Student: The target is UPF0303 protein EAO77_03395: MSDSTTGPGTTAGPDSTSGAHLSVAEIEDQERRLTLSRFSNGDAWKLGSLLVEMGHLREAPVAIDIRRGPQQLFHCALPGSSADNDAWIDRKRRVVERYGVSSYLVGARHRAKGTTFEESSRLDPDVYAAHGGSFPLAVEGVGVIGSVTVSGLPQAEDHAMVVEALERFAAHQDGGSGVAGPPS

The starting nanobody is: QLQLVESGGGLVQAGGSMRLSCAASGTSDVYIMGWHRQAPGKQRELVARILFDFTRYDDSVKGRFTISRDNTKNTVYLQMNSLKVEDTAVYYCAAVDNDGYWDPAGLPTYWGQGTQVTVSS

Folding the sequences together gives this model.
Amino acid sequence: MSDSTTGPGTTAGPDSTSGAHLSVAEIEDQERRLTLSRFSNGDAWKLGSLLVEMGHLREAPVAIDIRRGPQQLFHCALPGSSADNDAWIDRKRRVVERYGVSSYLVGARHRAKGTTFEESSRLDPDVYAAHGGSFPLAVEGVGVIGSVTVSGLPQAEDHAMVVEALERFAAHQDGGSGVAGPPS
Amino acid sequence: QLQLVESGGGLVQAGGSMRLSCAASGTSDVYIMGWHRQAPGKQRELVARILFDFTRYDDSVKGRFTISRDNTKNTVYLQMNSLKVEDTAVYYCAAVDNDGYWDPAGLPTYWGQGTQVTVSS
């Protein structure tokens, strides 16, 4: 569960050097930068479609879910995913709904303090998971309105896939599409 | 409404190359663009599609066909190399716009009139 090691009390071995996790500050910066100007039902389809194409290209065995409040706006299960991924989506999404920040950030904050989410939060681990892959959908002037979630890769990669999609989506939304329509 | 106009079809010898173009016009943004084809007596099938810089190809054309997009001209291209007789078909430009149809199966909302590509042996 940690961003650096394979288990408690393990000195830095080959496994502890295998990957870099983002710092709390880096994740906080991502969440500040990735505030959207709007998020309609059509935007959910566009963001979901982008995640599907990314997953297809990478042969990623992921499930993808986008919610606005209680409404599921998009859900897709790519080859290799299963109902277990849907359960992980729900557990990660509930962290975003509860804390208003990404499921990765909540986990990172606990790692930085040397604690676990499960022990510190006292929340049911069958219901909540502070693991990367669920990210708040935040709209300027409104706040967090929902979540976008990927499940099926190691947690840092689930998180990174969501962030990459949001970065491209936000840039497209602000800079326009590849097609210029007439001004209205 | 979004309108799609294909060009570049025609007759080519096997082993040759051809480039199809599709210009999109109208009041809608275009999100996904692509090409489908329909050979006589067969179902229309996906050839290639592009979303931003992400491309997808039918297995029968991988390595031979390249889809690309020029956002400044609102145009998608299909470069077809090493053409085979079995590539003979009507090729349709297809698109999904911002406010158009969305479908879990990913079917396009807008279609062009089609352009004939004939590959002779």

Tutor: Every structure and binding outcome we discuss is a computational prediction rather than a measurement.

Student: What do the binder mutations V30->I, F52->L and N98->V do together?

Tutor: This variant scores above the start and becomes the template. In CDR3, V98 keeps asparagine's contact with target K46 and adds target W45, plausibly a good partner for nonpolar valine. In CDR2, L52 meets target L50 and H172, as phenylalanine does. Position 30 in CDR1 makes no lasting contact either way. The binder shifts, its D29 gaining bonds to target K46 and H172 while its Y31 leaves target W45. No mutation can take the credit alone.

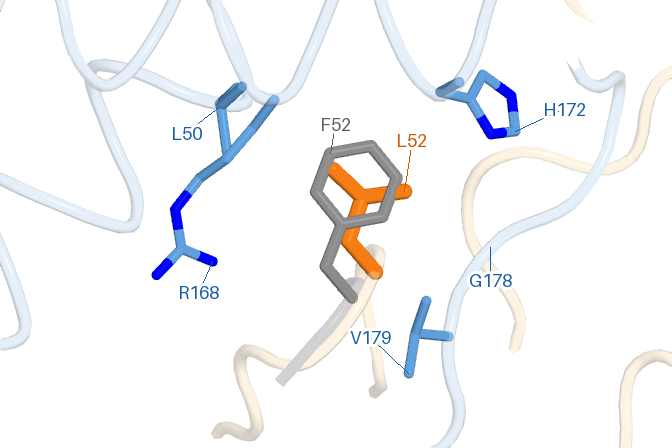
F52->L is shown with the old side chain gray, the new one orange and target residues, including L50, R168 and H172, blue. In every panel, a dashed line is a polar contact in that particular model; the discussion ignores those that don't recur across predictions.

Student: What about S28->F, W102->Y and L107->P?

Tutor: Computed binding goes down sharply, with no reliable placement of the binder. The template's W102, in CDR3, rests against target N41, G42 and W45, whereas its S28 and L107 have no steady partners. Shrinking the large ring may be responsible, but that change isn't isolated.

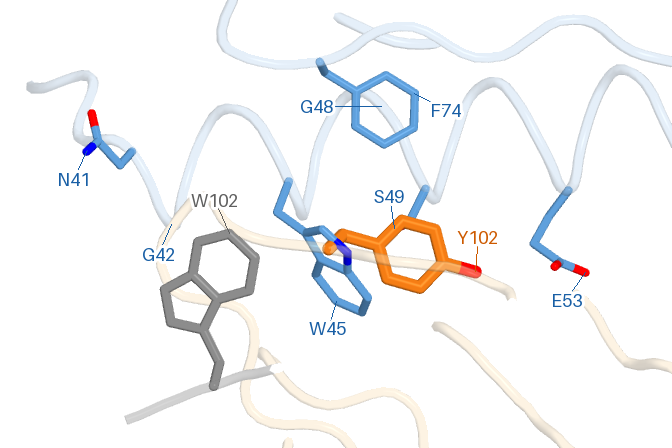
W102->Y is laid onto the template's pose near target N41, G42 and W45.

Student: And L51->T, D53->F and R56->D, all in CDR2?

Tutor: They are expected to hurt badly, and the binding mode becomes uncertain. In the template, L51 touches target S49, L50 and E53, while D53 and R56 form salt bridges with target R168 and E53, respectively. The variant removes both charge pairs and could set one acid against another.

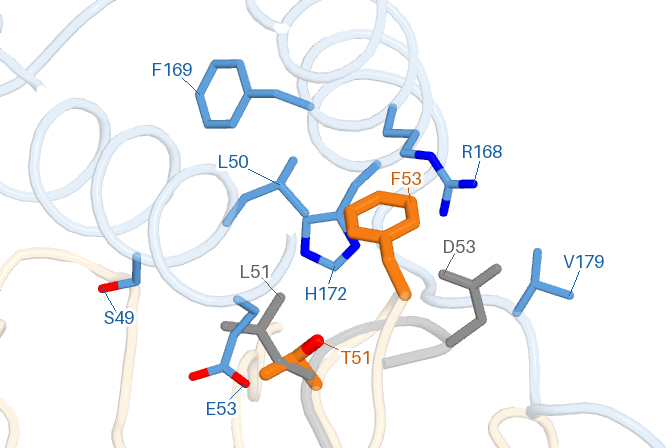
D53->F and L51->T are overlaid on the template's pose beside target S49, L50, E53 and R168.

Student: How do D29->P, R56->Y and D99->G fare?

Tutor: The variant scores far below the template and has no convincing pose. Binder D29 in CDR1 and D99 in CDR3 both pair with target K46, and binder R56 with target E53. None of the replacements is charged, so lost attraction is a likely cause.

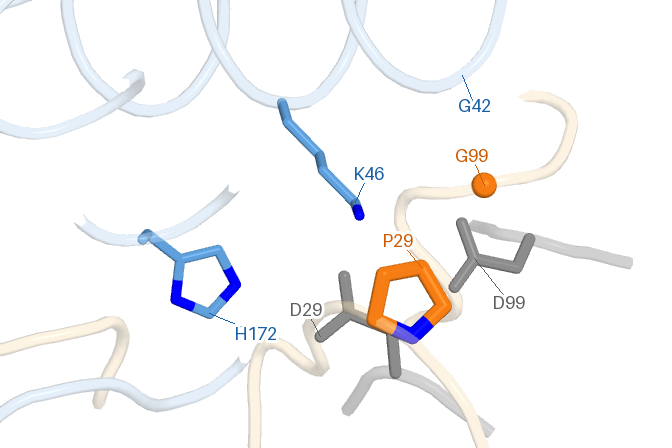
D29->P and D99->G are placed on the template's pose near target G42, K46 and H172.

Student: What happens with L52->F, V98->T and W102->R?

Tutor: Predicted affinity is much lower, with no dependable complex. Binder V98 and W102 both lie against target W45, whose ring may be poorly served by polar threonine and charged arginine. The simultaneous change beside target L50 and H172 could also contribute.

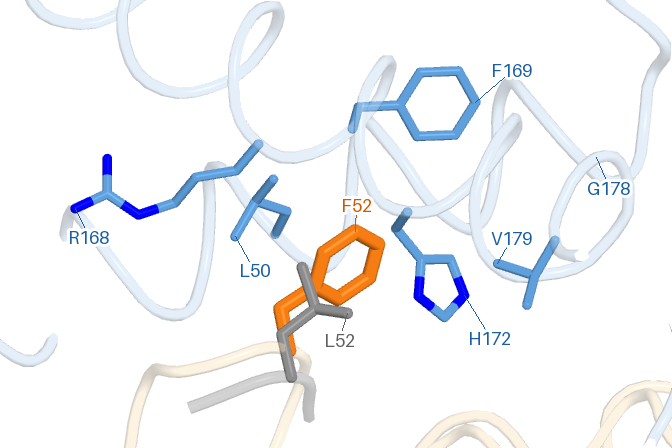
L52->F appears with target L50, R168, F169 and H172.

Student: What does L51->I do by itself?

Tutor: It is predicted to be deleterious. Leucine touches target S49, L50 and E53, but isoleucine reaches only E53. The binder also moves, and its W102 loses target W45. Branching closer to the backbone may fit this template less well.

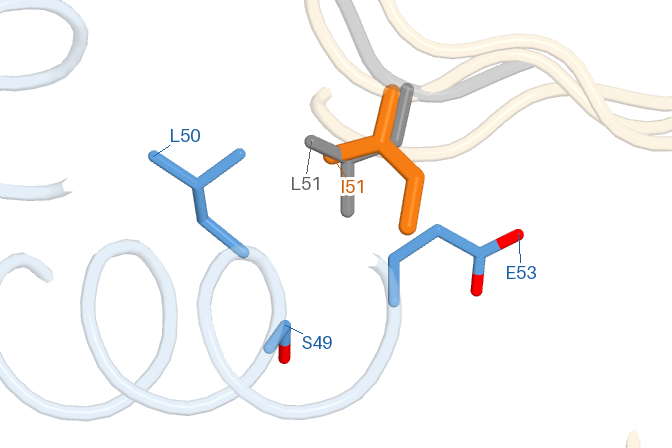
L51->I is shown beside target S49, L50 and E53.

Student: And R56->L?

Tutor: Computed binding drops steeply, leaving the pose unresolved. Arginine forms a salt bridge with target E53 and leans on target H56. Leucine is shorter and uncharged, which suggests that this position needs reach and positive charge.

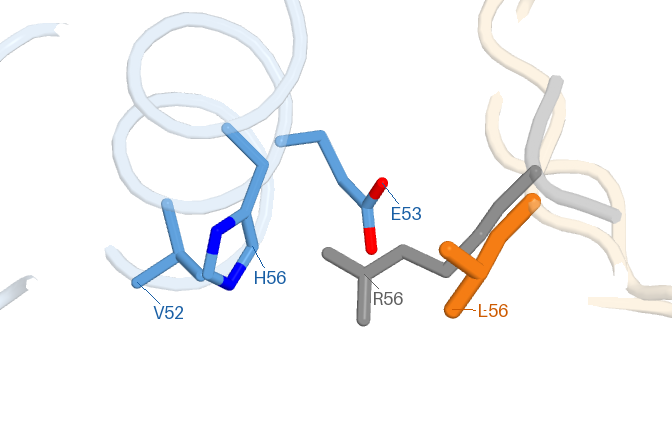
R56->L is shown near target V52, E53 and H56.

Student: What about D53->R?

Tutor: It scores far below the template, and no clear pose emerges. Binder D53 pairs with target R168, so reversing its charge probably turns attraction into repulsion.

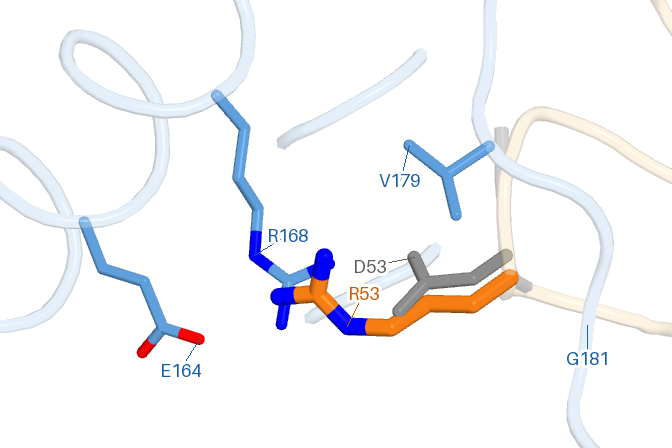
D53->R is laid onto the template's pose near target E164 and R168.

Student: How does L52->S come out?

Tutor: It is expected to hurt greatly, and the binder cannot be placed with confidence. Leucine sits against target L50 and H172. Small, polar serine presumably leaves that patch uncovered.

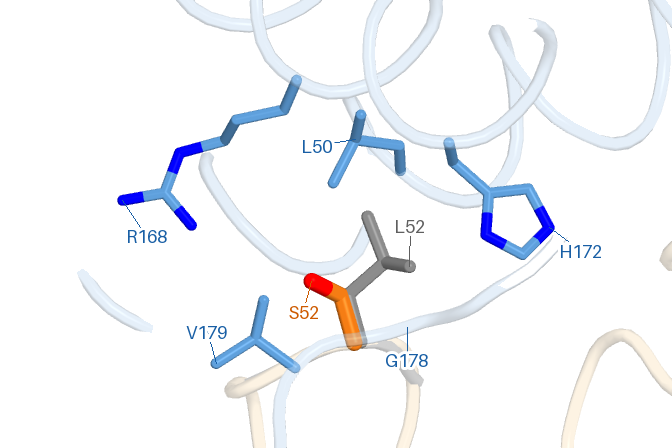
L52->S is overlaid on the template's pose by target L50, R168 and H172.

Student: What does D29->Q do in CDR1?

Tutor: Predicted affinity is lower. Aspartate makes a salt bridge with target K46 and a hydrogen bond to target H172, whereas glutamine only grazes target H172 and G176. Polarity without the negative charge seems insufficient.

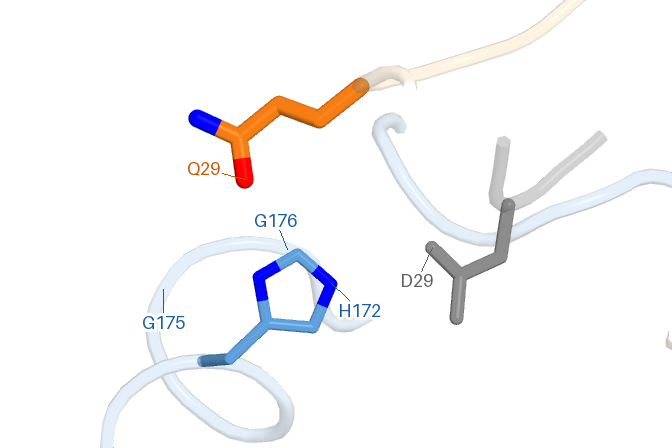
D29->Q is shown near target H172 and G176, with the old binder laid onto the new pose.

Student: And D53->I?

Tutor: It is predicted to be strongly deleterious, with no trustworthy pose. Isoleucine cannot form the salt bridge to target R168. Since an uncharged replacement also fares badly, losing that bridge may be enough, even without repulsion.

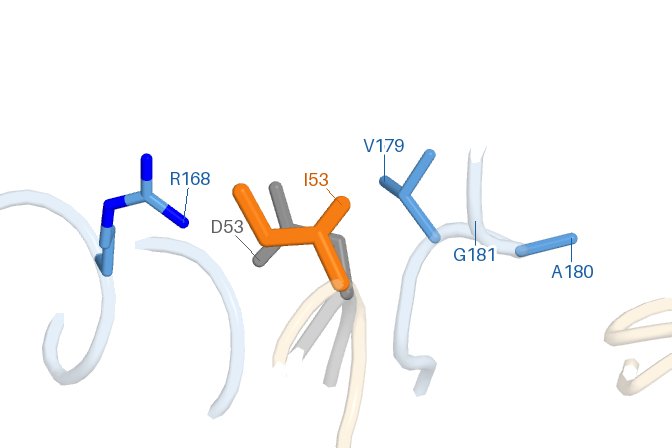
D53->I is placed on the template's pose near target R168 and V179.

Student: What about F54->L in CDR2?

Tutor: Computed binding goes up, and this variant becomes the template. Phenylalanine contacts target L50, E53, M54, L57 and R168, and leucine retains E53, M54 and L57. The pose adjusts, and binder D29 loses its hydrogen bond to target H172. These losses don't explain the gain, though a smaller hydrophobic side chain may settle more easily against the helix.

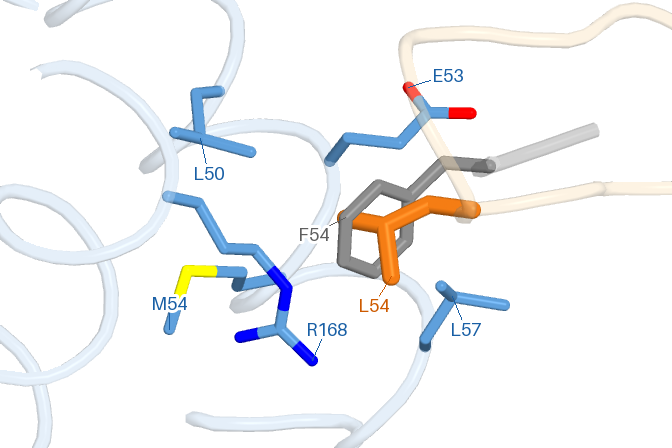
F54->L is shown among target L50, E53, M54, L57 and R168.

Student: How does L52->F fare alone on this template?

Tutor: It scores below the template. Leucine touches target L50, R168 and H172, while phenylalanine meets target K46, L50, F169 and H172. The binder shifts, costing its Y31 a hydrogen bond to the target K46 backbone and contact with target H172, and its R56 contact with target H56. The bulkier ring seems to fit at its neighbors' expense.

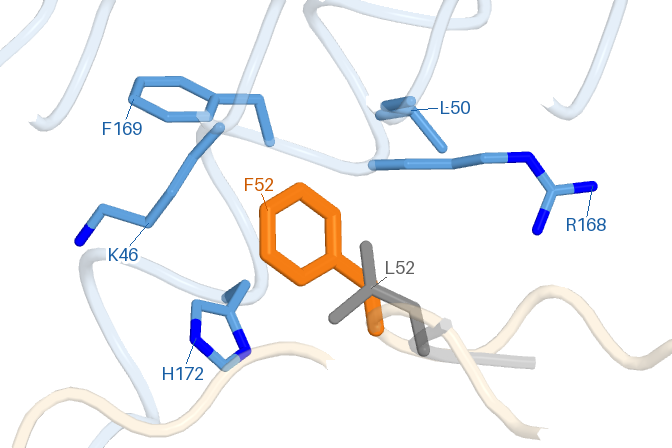
L52->F appears amid target K46, L50, R168, F169 and H172.

Student: And L51->I, now that the binder has L54?

Tutor: Here it is predicted to be neutral, and the template keeps leucine. Position 51 trades target S49 and L50 for target E53, while binder R56 gains target L57. This time binder W102 loses no contact, which may be why the same mutation is tolerated.

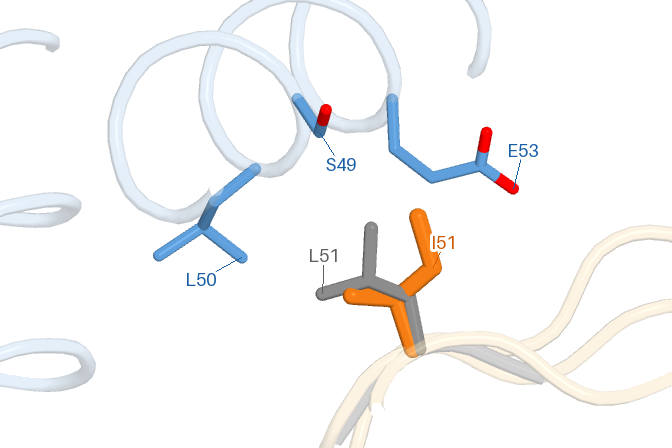
L51->I is drawn with target S49, L50 and E53.

Student: What happens with Y31->A in CDR1?

Tutor: Predicted affinity is far lower, and the binder's position becomes uncertain. Tyrosine lies against target K46 and H172 and hydrogen-bonds to the backbone of that lysine. Alanine has neither ring nor hydroxyl, so it probably gives up both roles.

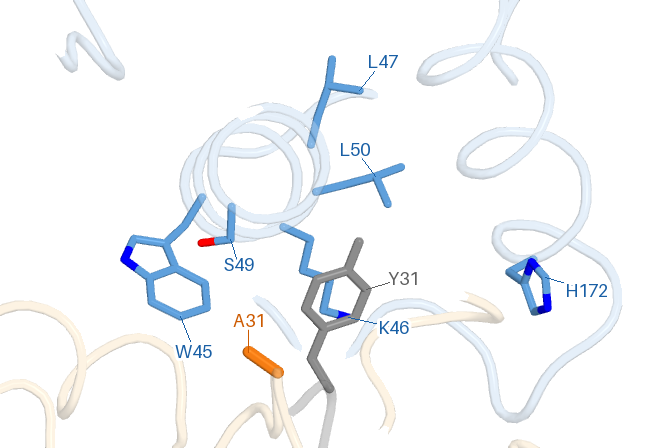
Y31->A is shown near target W45, K46, L50 and H172.

Student: What about L107->P alone, in CDR3?

Tutor: It is expected to help, and it joins the template. Leucine has no stable contact, but proline rests against target W45. Binder R49 and R56 also gain packing against target E53 and L57, respectively. Proline often sits well on aromatic rings and may stiffen the loop. Its earlier appearance in a low-scoring variant thus points toward W102->Y or S28->F as the cause there, although the template differs.

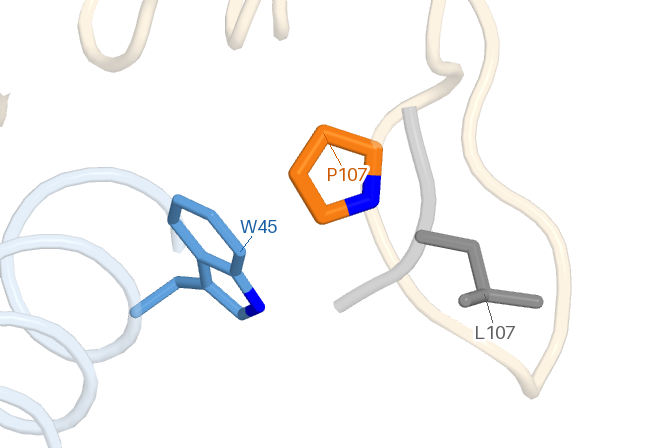
L107->P is shown beside target W45, with the old binder laid onto the new pose.

Student: How does R49->F in CDR2 do?

Tutor: Computed binding goes down a long way. Phenylalanine still touches target E53 but cannot reproduce arginine's salt bridge to it. The pose changes, and binder Y31, R56 and W102 lose target W45, L57 and G42, respectively. Packing apparently cannot replace charge here.

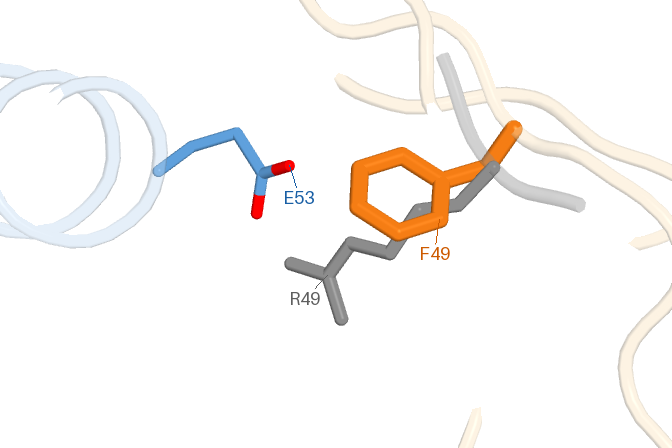
R49->F is shown next to target E53.

Student: And A105->G in CDR3?

Tutor: It scores about level with the template, which stays unchanged. Neither residue makes steady contact with the target, consistent with the methyl group mattering little.

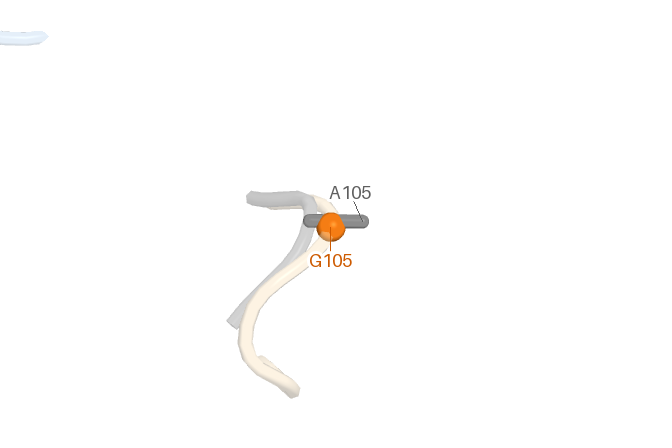
A105->G is shown with no target residue close enough to draw.

Student: Which design is best overall?

Tutor: The one carrying V30->I, F52->L, F54->L, N98->V and L107->P. It scores far above the start, and its predicted interface is moderately confident. Its sequence is: QLQLVESGGGLVQAGGSMRLSCAASGTSDIYIMGWHRQAPGKQRELVARILLDLTRYDDSVKGRFTISRDNTKNTVYLQMNSLKVEDTAVYYCAAVDVDGYWDPAGPPTYWGQGTQVTVSS

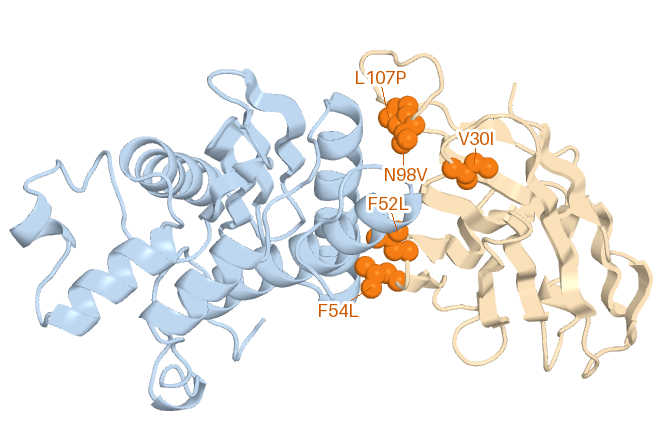
The whole final complex shows the target in pale blue and the binder in pale orange, with side chains that differ from the start as orange spheres.

Student: So what does this target want from a binder?

Tutor: The predictions favor matched charges around closely fitted nonpolar side chains on the target's helices. On the binder, that means positive R49 and R56 for target E53, negative D53 for target R168, and negative D29 for target K46. Binder Y31 supplies both a ring and a hydrogen bond at target K46.

Leucine is favored over phenylalanine at binder position 52, facing target L50 and H172, and at 54, facing target M54 and L57. At binder position 51, leucine does at least as well as isoleucine. Target W45 is covered by binder Y31, I32, V96, V98, W102 and P107. The proline's predicted benefit is isolated, while the evidence for V98 and W102 comes only from combined mutations.

The predictions argue against removing or reversing the paired charges, cutting binder Y31 or L52 down to a small residue, and assuming that a larger side chain with more contacts will score higher.